Student: One tyrosine stands out on the target, an RrF2 family transcriptional regulator from Frisingicoccus: five side chains of the starting minibinder gather around it. These are the sequences I have.
Target: MLITKEIDYSLRMLSALASGEQMTMGDICSHEWVPQQFGYKILKKLAKAGMVDITRGNGGGCRICCDLGQVTLYELVQAMGSETRISACMEAGYKCSRRQQNHNCCVIHNNLTDIQRVLEDELKKHTLGGLIGI
Starting binder: GPVRFTEAQMRRLMPIYRRIRRLERNYHNQFVGEDLDVESPVSQRVFRRLDRLQARFRALADEFIAQQ

The two are predicted to dock like this:
């Protein structure tokens, strides 16, 4: 759920691109054992997030276009659309019968909110460069 | 050590490799130029063809390695 196959593959792909050299998807995926179909799905998300540039033509390919020393794991998780909420009651629009009956005072909700904050703060502490070992 | 193929073996491997590289290049350019949905039938057909060519290449390469 939190660290999905997409997160794992995206870290592998960013590791291959970390030198700053342009690479084809075929080369990235062969080097990192990522299926090309999965690689292109991830590439679209990385490009939308501004982490990778994509160029076309005979010399085209993929190139890193962010500072891996500053981009966080939290940002990557958000870019991949992965769920970070630990409970349904963290979702906007969730209707909890217990909270509604207790004038929106719920110790369980409050405690889980604190845990959620700690999780998100931890994700924000780790840069992609640190995780890849650069 | 590193795998080495004879000239005769390379003459059999290289045509498959070239087809793979051409298909990869063509798809990449179409993906960028047309903003293709990776899950579309067009994309799925390309990935199935790539998978088949890569399997053929691997099977032939494995055969040649077994002969060394």
């Amino acid at each position: 759920m939190l660290i999905t196959k997409e997160i794992d593959y995206s870290l592998r792909m960013l590791s291959a691109l970390a030198s700053g050299e342009q690479m084809t998807m075929g080369d990235i995926c062969s080097h990192e054992w990522v299926p090309q179909q999965f690689g292109y799905k991830i590439l679209k998300k990385l490009a939308k997030a501004g982490m990778v540039d994509i160029t076309r033509g005979n010399g085209g390919g993929c190139r890193i276009c962010c500072d891996l020393g500053q981009v966080t794991l939290y940002e990557l998780v958000q870019a991949m659309g992965s769920e970070t909420r630990i409970s349904a009651c963290m979702e906007a629009g969730y209707k909890c019968s217990r909270r509604q009956q207790n004038h929106n005072c719920c110790v369980i909700h409050n405690n889980l909110t604190d845990i959620q904050r700690v999780l998100e703060d931890e994700l924000k502490k780790h840069t992609l460069g640190g995780l890849i070992g650069i | 050590g590193p795998v080495r193929f004879t000239e005769a073996q390379m003459r059999r491997l290289m045509p498959i490799y070239r087809r793979i590289r051409r298909l990869e290049r063509n798809y990449h350019n179409q993906f960028v130029g047309e903003d293709l949905d990776v899950e579309s039938p067009v994309s799925q057909r390309v990935f199935r063809r790539l998978d088949r060519l890569q399997a053929r290449f691997r099977a032939l390469a494995d055969e040649f390695i077994a002969q060394q």

Tutor: That is the target's Tyr40. The binder's Tyr27, Phe31, Val38 and Phe47 pack against it, and the binder's His28 hydrogen-bonds to it. Around it lie the target's Lys41 and Lys44, and a loop running from Thr55 to Gly61. Both the structures and the binding outcomes we discuss come from a structure prediction model, not from measurements. Whether any of these designs really binds is unknown.

Student: Let's begin with H28N. The binder's His28 hydrogen-bonds to the target's Tyr40 and to the backbone of Thr55, and it packs against Gly61. What happens with asparagine?

Tutor: The design is predicted to bind far worse, so the start remains the best design so far. The model finds no reliable placement for the variant, so its new contacts can't be read. Asparagine is polar too, but smaller and not aromatic, which may leave it unable to replace all that histidine does.

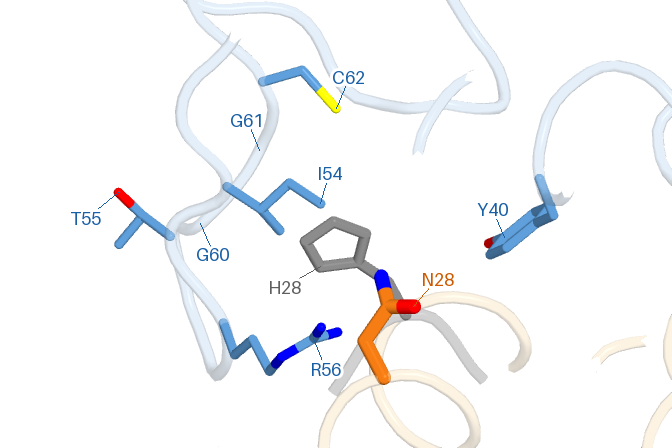
H28N in close-up, with the old side chain in gray, the new one in orange and target residues including Tyr40, Thr55 and Gly61 in blue. Each close-up shows one of several predicted models, with close polar atoms joined by dashes; only those that persist from model to model count as bonds in the text.

Student: Next, L36D and V38L together, in the loop after the first helix. What do the old residues do?

Tutor: The binder's Leu36 makes a hydrogen bond to the target's Lys44 through its own backbone, while Val38 packs on Gln37, Tyr40 and Lys41. The pair comes out far behind in the prediction and is dropped. With no dependable pose, the contacts can't tell us which substitution does the harm.

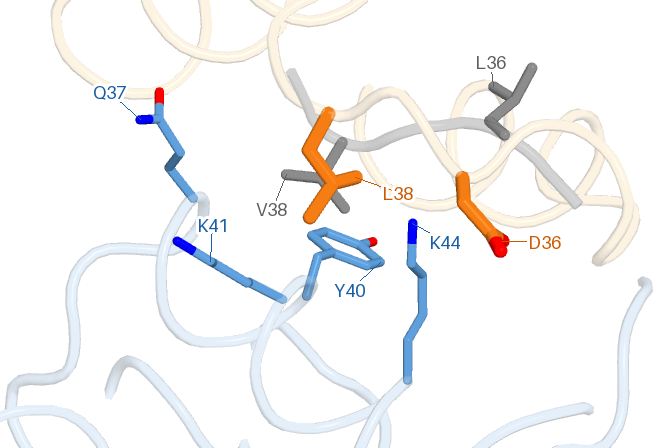
L36D and V38L in close-up, with the target's Gln37, Tyr40, Lys41 and Lys44.

Student: What about E24Q with F31W? The binder's Glu24 hydrogen-bonds to and packs on the target's Gln36, and Phe31 packs on Tyr40 and Lys44.

Tutor: Together they are predicted to be severely damaging, and the start stands. Again the model settles on no clear arrangement. Tryptophan is bulkier than phenylalanine and may not fit in the same space, but glutamine changes at the same time, so the blame can't be assigned.

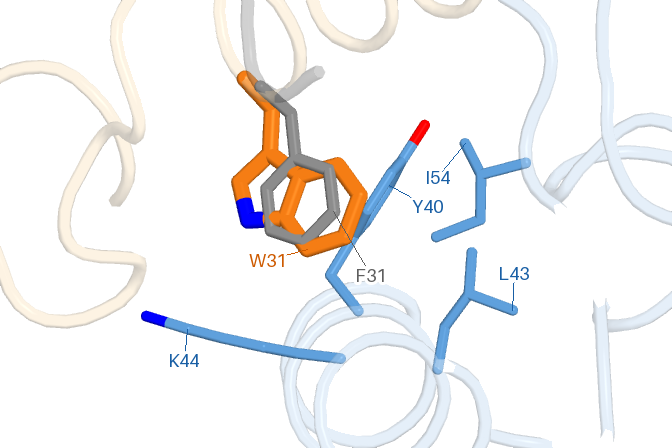
F31W in close-up, with the target's Tyr40, Leu43, Lys44 and Ile54.

Student: Now P41E and E63A, both in the binder's second helix. Do the old residues touch the target?

Tutor: Neither has a steady contact with it. Even so, this design comes out ahead in the prediction, and both substitutions are carried forward. The new residues have no steady contact either, so the interface doesn't explain the gain, and nothing separates the two contributions.

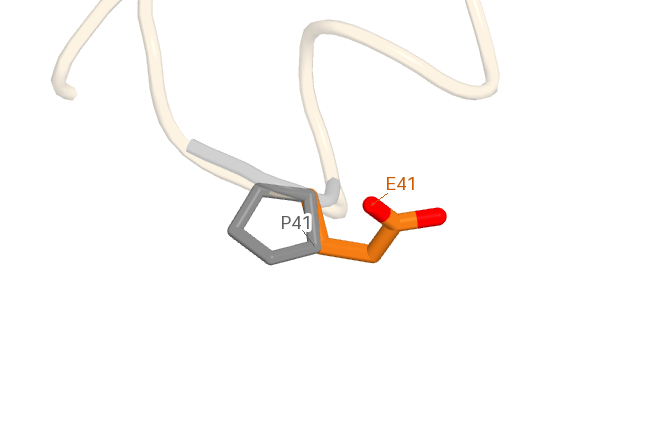
P41E in close-up, with no target residue near enough to be drawn.

Student: On that background, F31Y and F47T. Phe31 still packs on the target's Tyr40 and Lys44, and Phe47 lies against Gln36, Gln37 and Tyr40.

Tutor: Binding is predicted to be much worse, so both phenylalanines stay. The variant has no trustworthy pose. Threonine is much smaller and not aromatic, so lost packing at position 47 is a plausible cause, though the tyrosine may contribute.

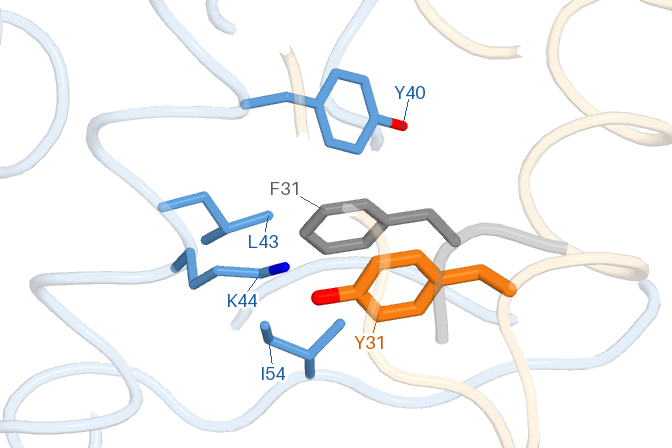
F31Y in close-up, laid onto the earlier design's pose, with the target's Tyr40, Leu43, Lys44 and Ile54.

Student: Then Y27M with Q44H. The binder's Tyr27 packs on the target's Tyr40, and Gln44 hydrogen-bonds to Gln37.

Tutor: This design falls far behind the best design so far and is set aside. Its interface isn't predicted clearly enough to describe. Methionine is greasy but not aromatic, so it may be a poorer partner for a tyrosine; the histidine could matter as well.

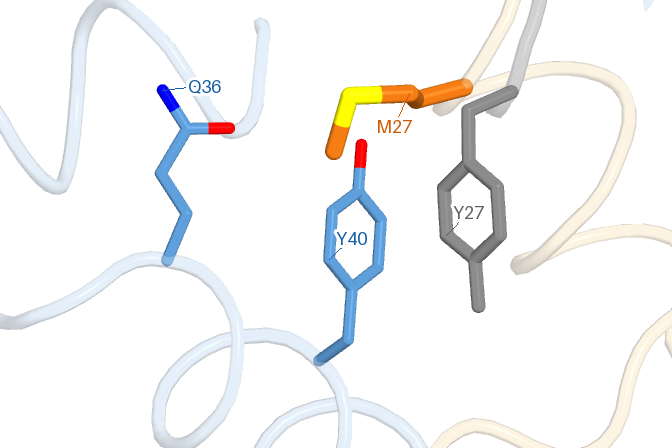
Y27M in close-up, with the target's Gln36 and Tyr40.

Student: H28T and V32I come next. His28 has the contacts we listed, and the binder's Val32 packs on the target's Ile54 and Arg56.

Tutor: The pair is predicted to bind far worse, and neither is kept. This time the pose is readable. Thr28 keeps a hydrogen bond to Tyr40 and packs on it, but loses the Thr55 backbone and Gly61. Ile32 keeps Val32's contacts. Elsewhere, Glu24 gains a backbone hydrogen bond to Tyr40, while Glu39 loses its salt bridge with Lys41 and Phe47 its packing on Gln36. Threonine is probably too small to span what histidine does.

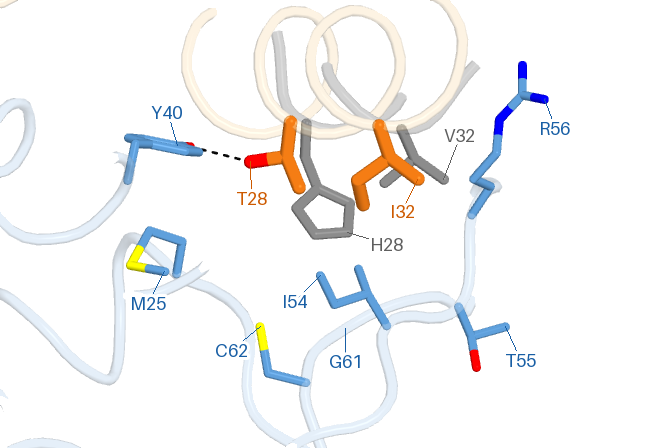
H28T and V32I in close-up, with target residues including Tyr40, Thr55, Arg56 and Gly61.

Student: And R25Q with V38I? In the best design so far, the binder's Arg25 makes only slight contact with the target's Asn58, and Val38 packs on Gln37, Tyr40 and Lys41.

Tutor: It is predicted to be strongly damaging, so the arginine and valine remain. Yet Gln25 gains a hydrogen bond to Asn58, and Ile38 packs on the same three residues as valine. The only listed loss is Leu36's backbone hydrogen bond to Lys44, which hardly accounts for so large a drop.

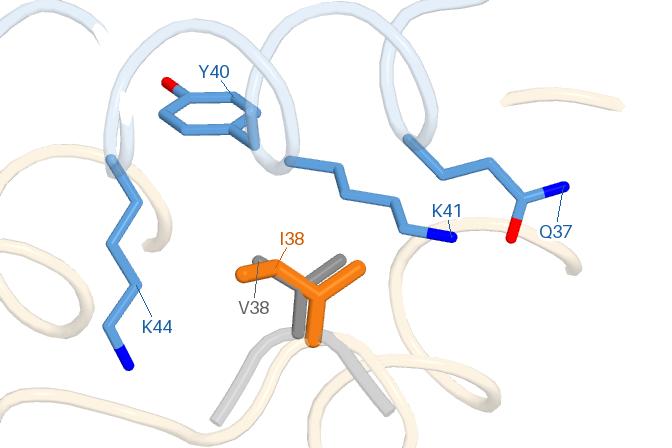
V38I in close-up, with the target's Gln37, Tyr40, Lys41 and Lys44.

Student: Back to position 27, with Y27K and Q44H. The old contacts are Tyr27 on the target's Tyr40 and Gln44's hydrogen bond to Gln37.

Tutor: Once more the prediction is far worse, and the best design so far is unchanged. No confident placement emerges. Lysine swaps an aromatic ring for a flexible charged chain, which may cost packing on Tyr40. But Q44H was also present in the methionine design, so neither test isolates position 27.

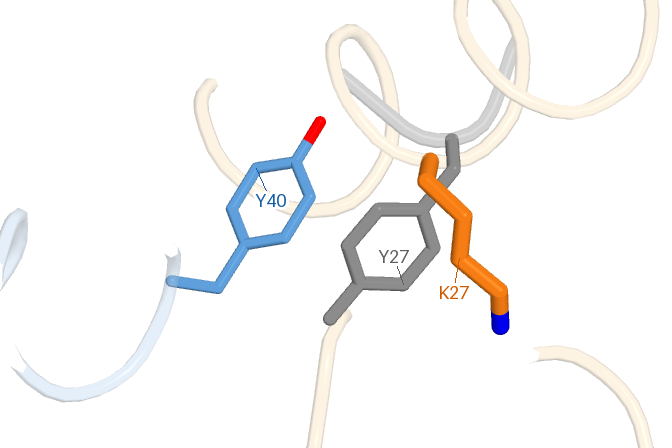
Y27K in close-up, with the target's Tyr40.

Student: Then V38D alone, replacing the valine that packs on the target's Gln37, Tyr40 and Lys41.

Tutor: It comes out behind, though not by the wide margins we have been seeing, and valine stays for now. Asp38 packs on Lys41 and makes a backbone hydrogen bond to Gln37, but it no longer packs on Tyr40. Losing a greasy side chain beside that ring is a likely cost.

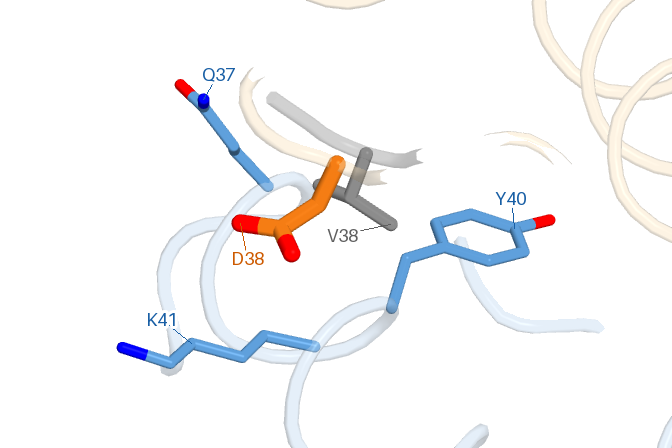
V38D in close-up, with the target's Gln37, Tyr40 and Lys41.

Student: How about E24V with V32L? Glu24 hydrogen-bonds to and packs on the target's Gln36; Val32 packs on Ile54 and Arg56.

Tutor: A large loss is predicted, and both are discarded. The new interface can't be resolved. Valine has no polar group to hydrogen-bond with Gln36, which may hurt, but V32L can't be cleared.

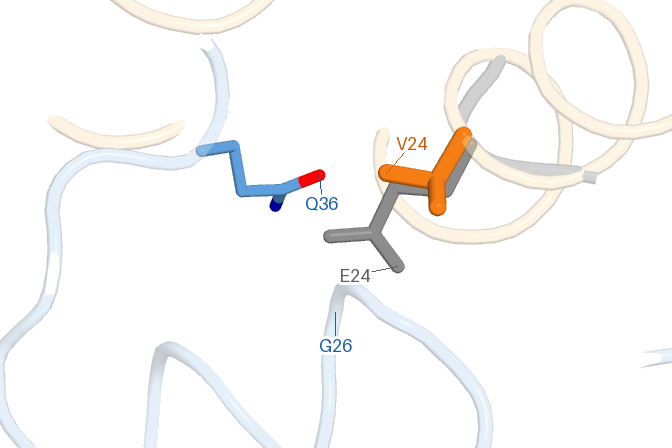
E24V in close-up, laid onto the earlier design's pose, with the target's Gly26 and Gln36.

Student: Next, E39D. The binder's Glu39 packs on the target's Lys41 and forms a salt bridge with it.

Tutor: This one is predicted to be advantageous, and Asp39 joins the best design so far. It keeps the salt bridge but not the packing, while Val38 gains a backbone hydrogen bond to Gln37. Perhaps the shorter acid keeps the useful charge while letting the loop sit a little better.

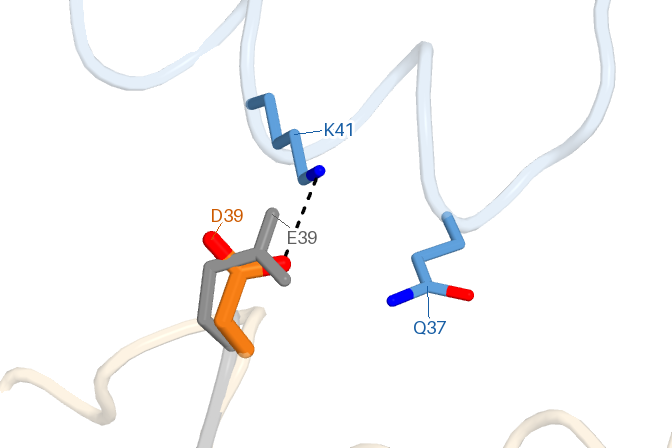
E39D in close-up, with the target's Gln37 and Lys41.

Student: With Asp39 in place, E24K and N29G. Glu24 has its usual contacts with the target's Gln36, and the binder's Asn29 hydrogen-bonds to the backbone of Gly57.

Tutor: The design is predicted to bind far worse and goes no further. The pose is too uncertain to interpret. Glycine has no side chain to make Asn29's hydrogen bond, and lysine reverses Glu24's charge; either could contribute.

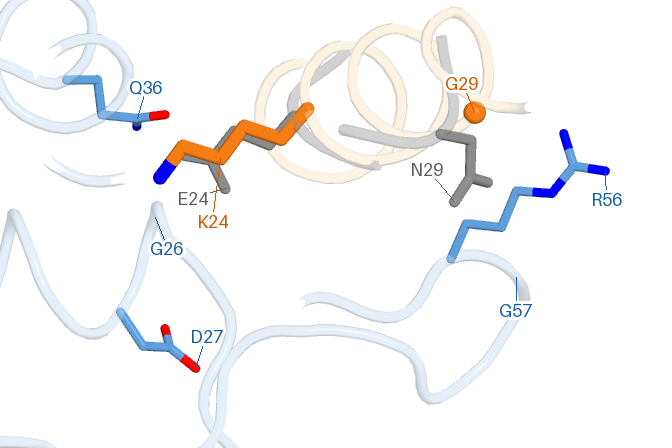
E24K and N29G in close-up, laid onto the earlier design's pose, with target residues including Asp27, Gln36, Arg56 and Gly57.

Student: And N29K by itself, at that same asparagine?

Tutor: It is predicted to bind worse, so asparagine stays. Lys29 has no steady contact with the target. His28 picks up packing on Gly60 and a hydrogen bond to Gly61's backbone, but Arg25 loses its hydrogen bond to Gly57's backbone and Val32 its packing on Ile54. Positive charge near the target's Arg56 is probably unwelcome.

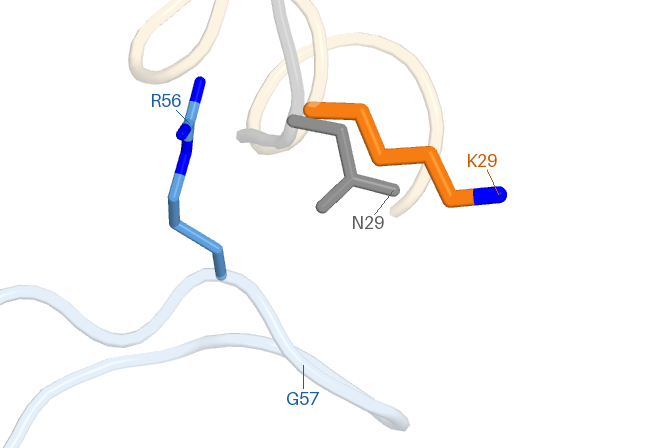
N29K in close-up, with the target's Arg56 and Gly57.

Student: Then G33D, near the end of the binder's first helix, where Gly33 only grazes the target's Arg56.

Tutor: It comes out ahead, and Asp33 is carried forward. The aspartate packs on Arg56 and forms a salt bridge with it, and Asn29 now packs there too. Glu24's packing on Gln36 and Arg25's hydrogen bond to Gly57's backbone are lost. The simplest inference is that pairing opposite charges outweighs those losses.

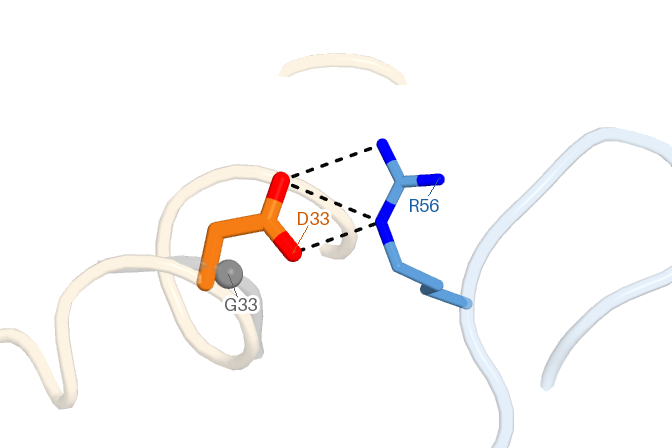
G33D in close-up, with the target's Arg56.

Student: Now V38D again, this time with Q44K. Val38 packs on the target's Gln37, Tyr40 and Lys41 and has a backbone hydrogen bond to Gln37. Gln44 makes only marginal contact with Gln37.

Tutor: The pair is predicted to bind better and becomes the best design so far. Asp38 keeps everything except the packing on Tyr40, and Lys44 touches Gln37 as lightly as glutamine did. Glu24 packs on Gln36 again, Asp35 adds a backbone hydrogen bond to the target's Lys44, and Asp37 forms a salt bridge with that lysine; Asp39 loses its salt bridge with Lys41. More acid near two target lysines may help, but Q44K and the changed background both differ from the earlier V38D test.

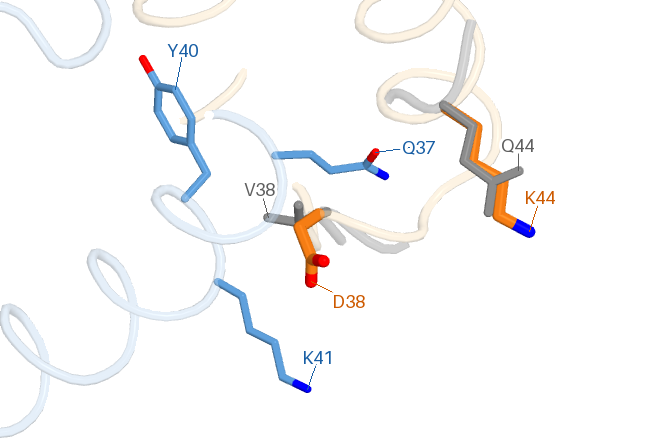
V38D and Q44K in close-up, with the target's Gln37, Tyr40 and Lys41.

Student: So which design finishes on top?

Tutor: This last one, carrying G33D, V38D, E39D, P41E, Q44K and E63A. It is predicted to bind far better than the start.
Final binder: GPVRFTEAQMRRLMPIYRRIRRLERNYHNQFVDEDLDDDSEVSKRVFRRLDRLQARFRALADAFIAQQ

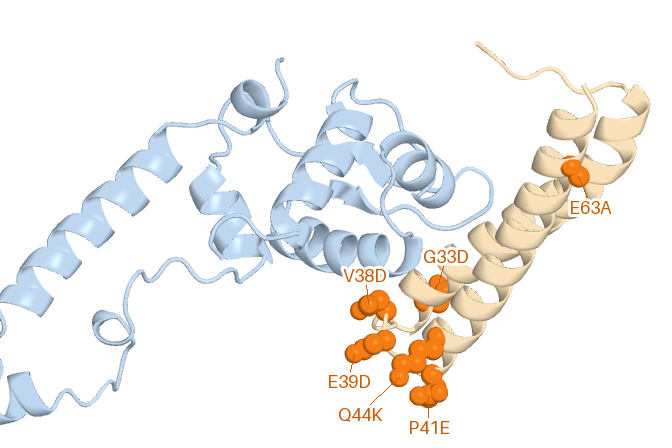
The whole final complex, with the target in pale blue, the binder in pale orange and the side chains that differ from the start as orange spheres.

Student: What does this target want from a binder, then?

Tutor: The predictions favor an aromatic cluster around the target's Tyr40: the binder's Tyr27, Phe31 and Phe47, with His28 beside them. Histidine has the clearest support, since asparagine alone is heavily damaging. The three aromatics were only replaced alongside other changes, so their individual weight is less certain.

Student: And the charges?

Tutor: Acids suit the basic residues of the target. Asp33 opposite Arg56 is the clearest case, and Asp39 near Lys41 also helps on its own. Asp35 and Asp37 face Lys44 in the final design. Asp38 depends on context: it loses alone but gains later with Q44K. Keep Asn29 near Arg56 and Gly57, because lysine there is predicted to be damaging. Glu24 seems worth keeping beside Gln36, though its replacements were always paired with others.

Student: What should I avoid?

Tutor: Avoid shrinking His28 or putting positive charge at position 29. Be wary of breaking up the aromatic cluster, and don't assume that similar greasy residues are interchangeable: designs with isoleucine or leucine at positions 32 or 38 all fell far behind, though never as single changes. Finally, P41E and E63A improve the prediction without touching the target, so contacts alone don't tell the whole story.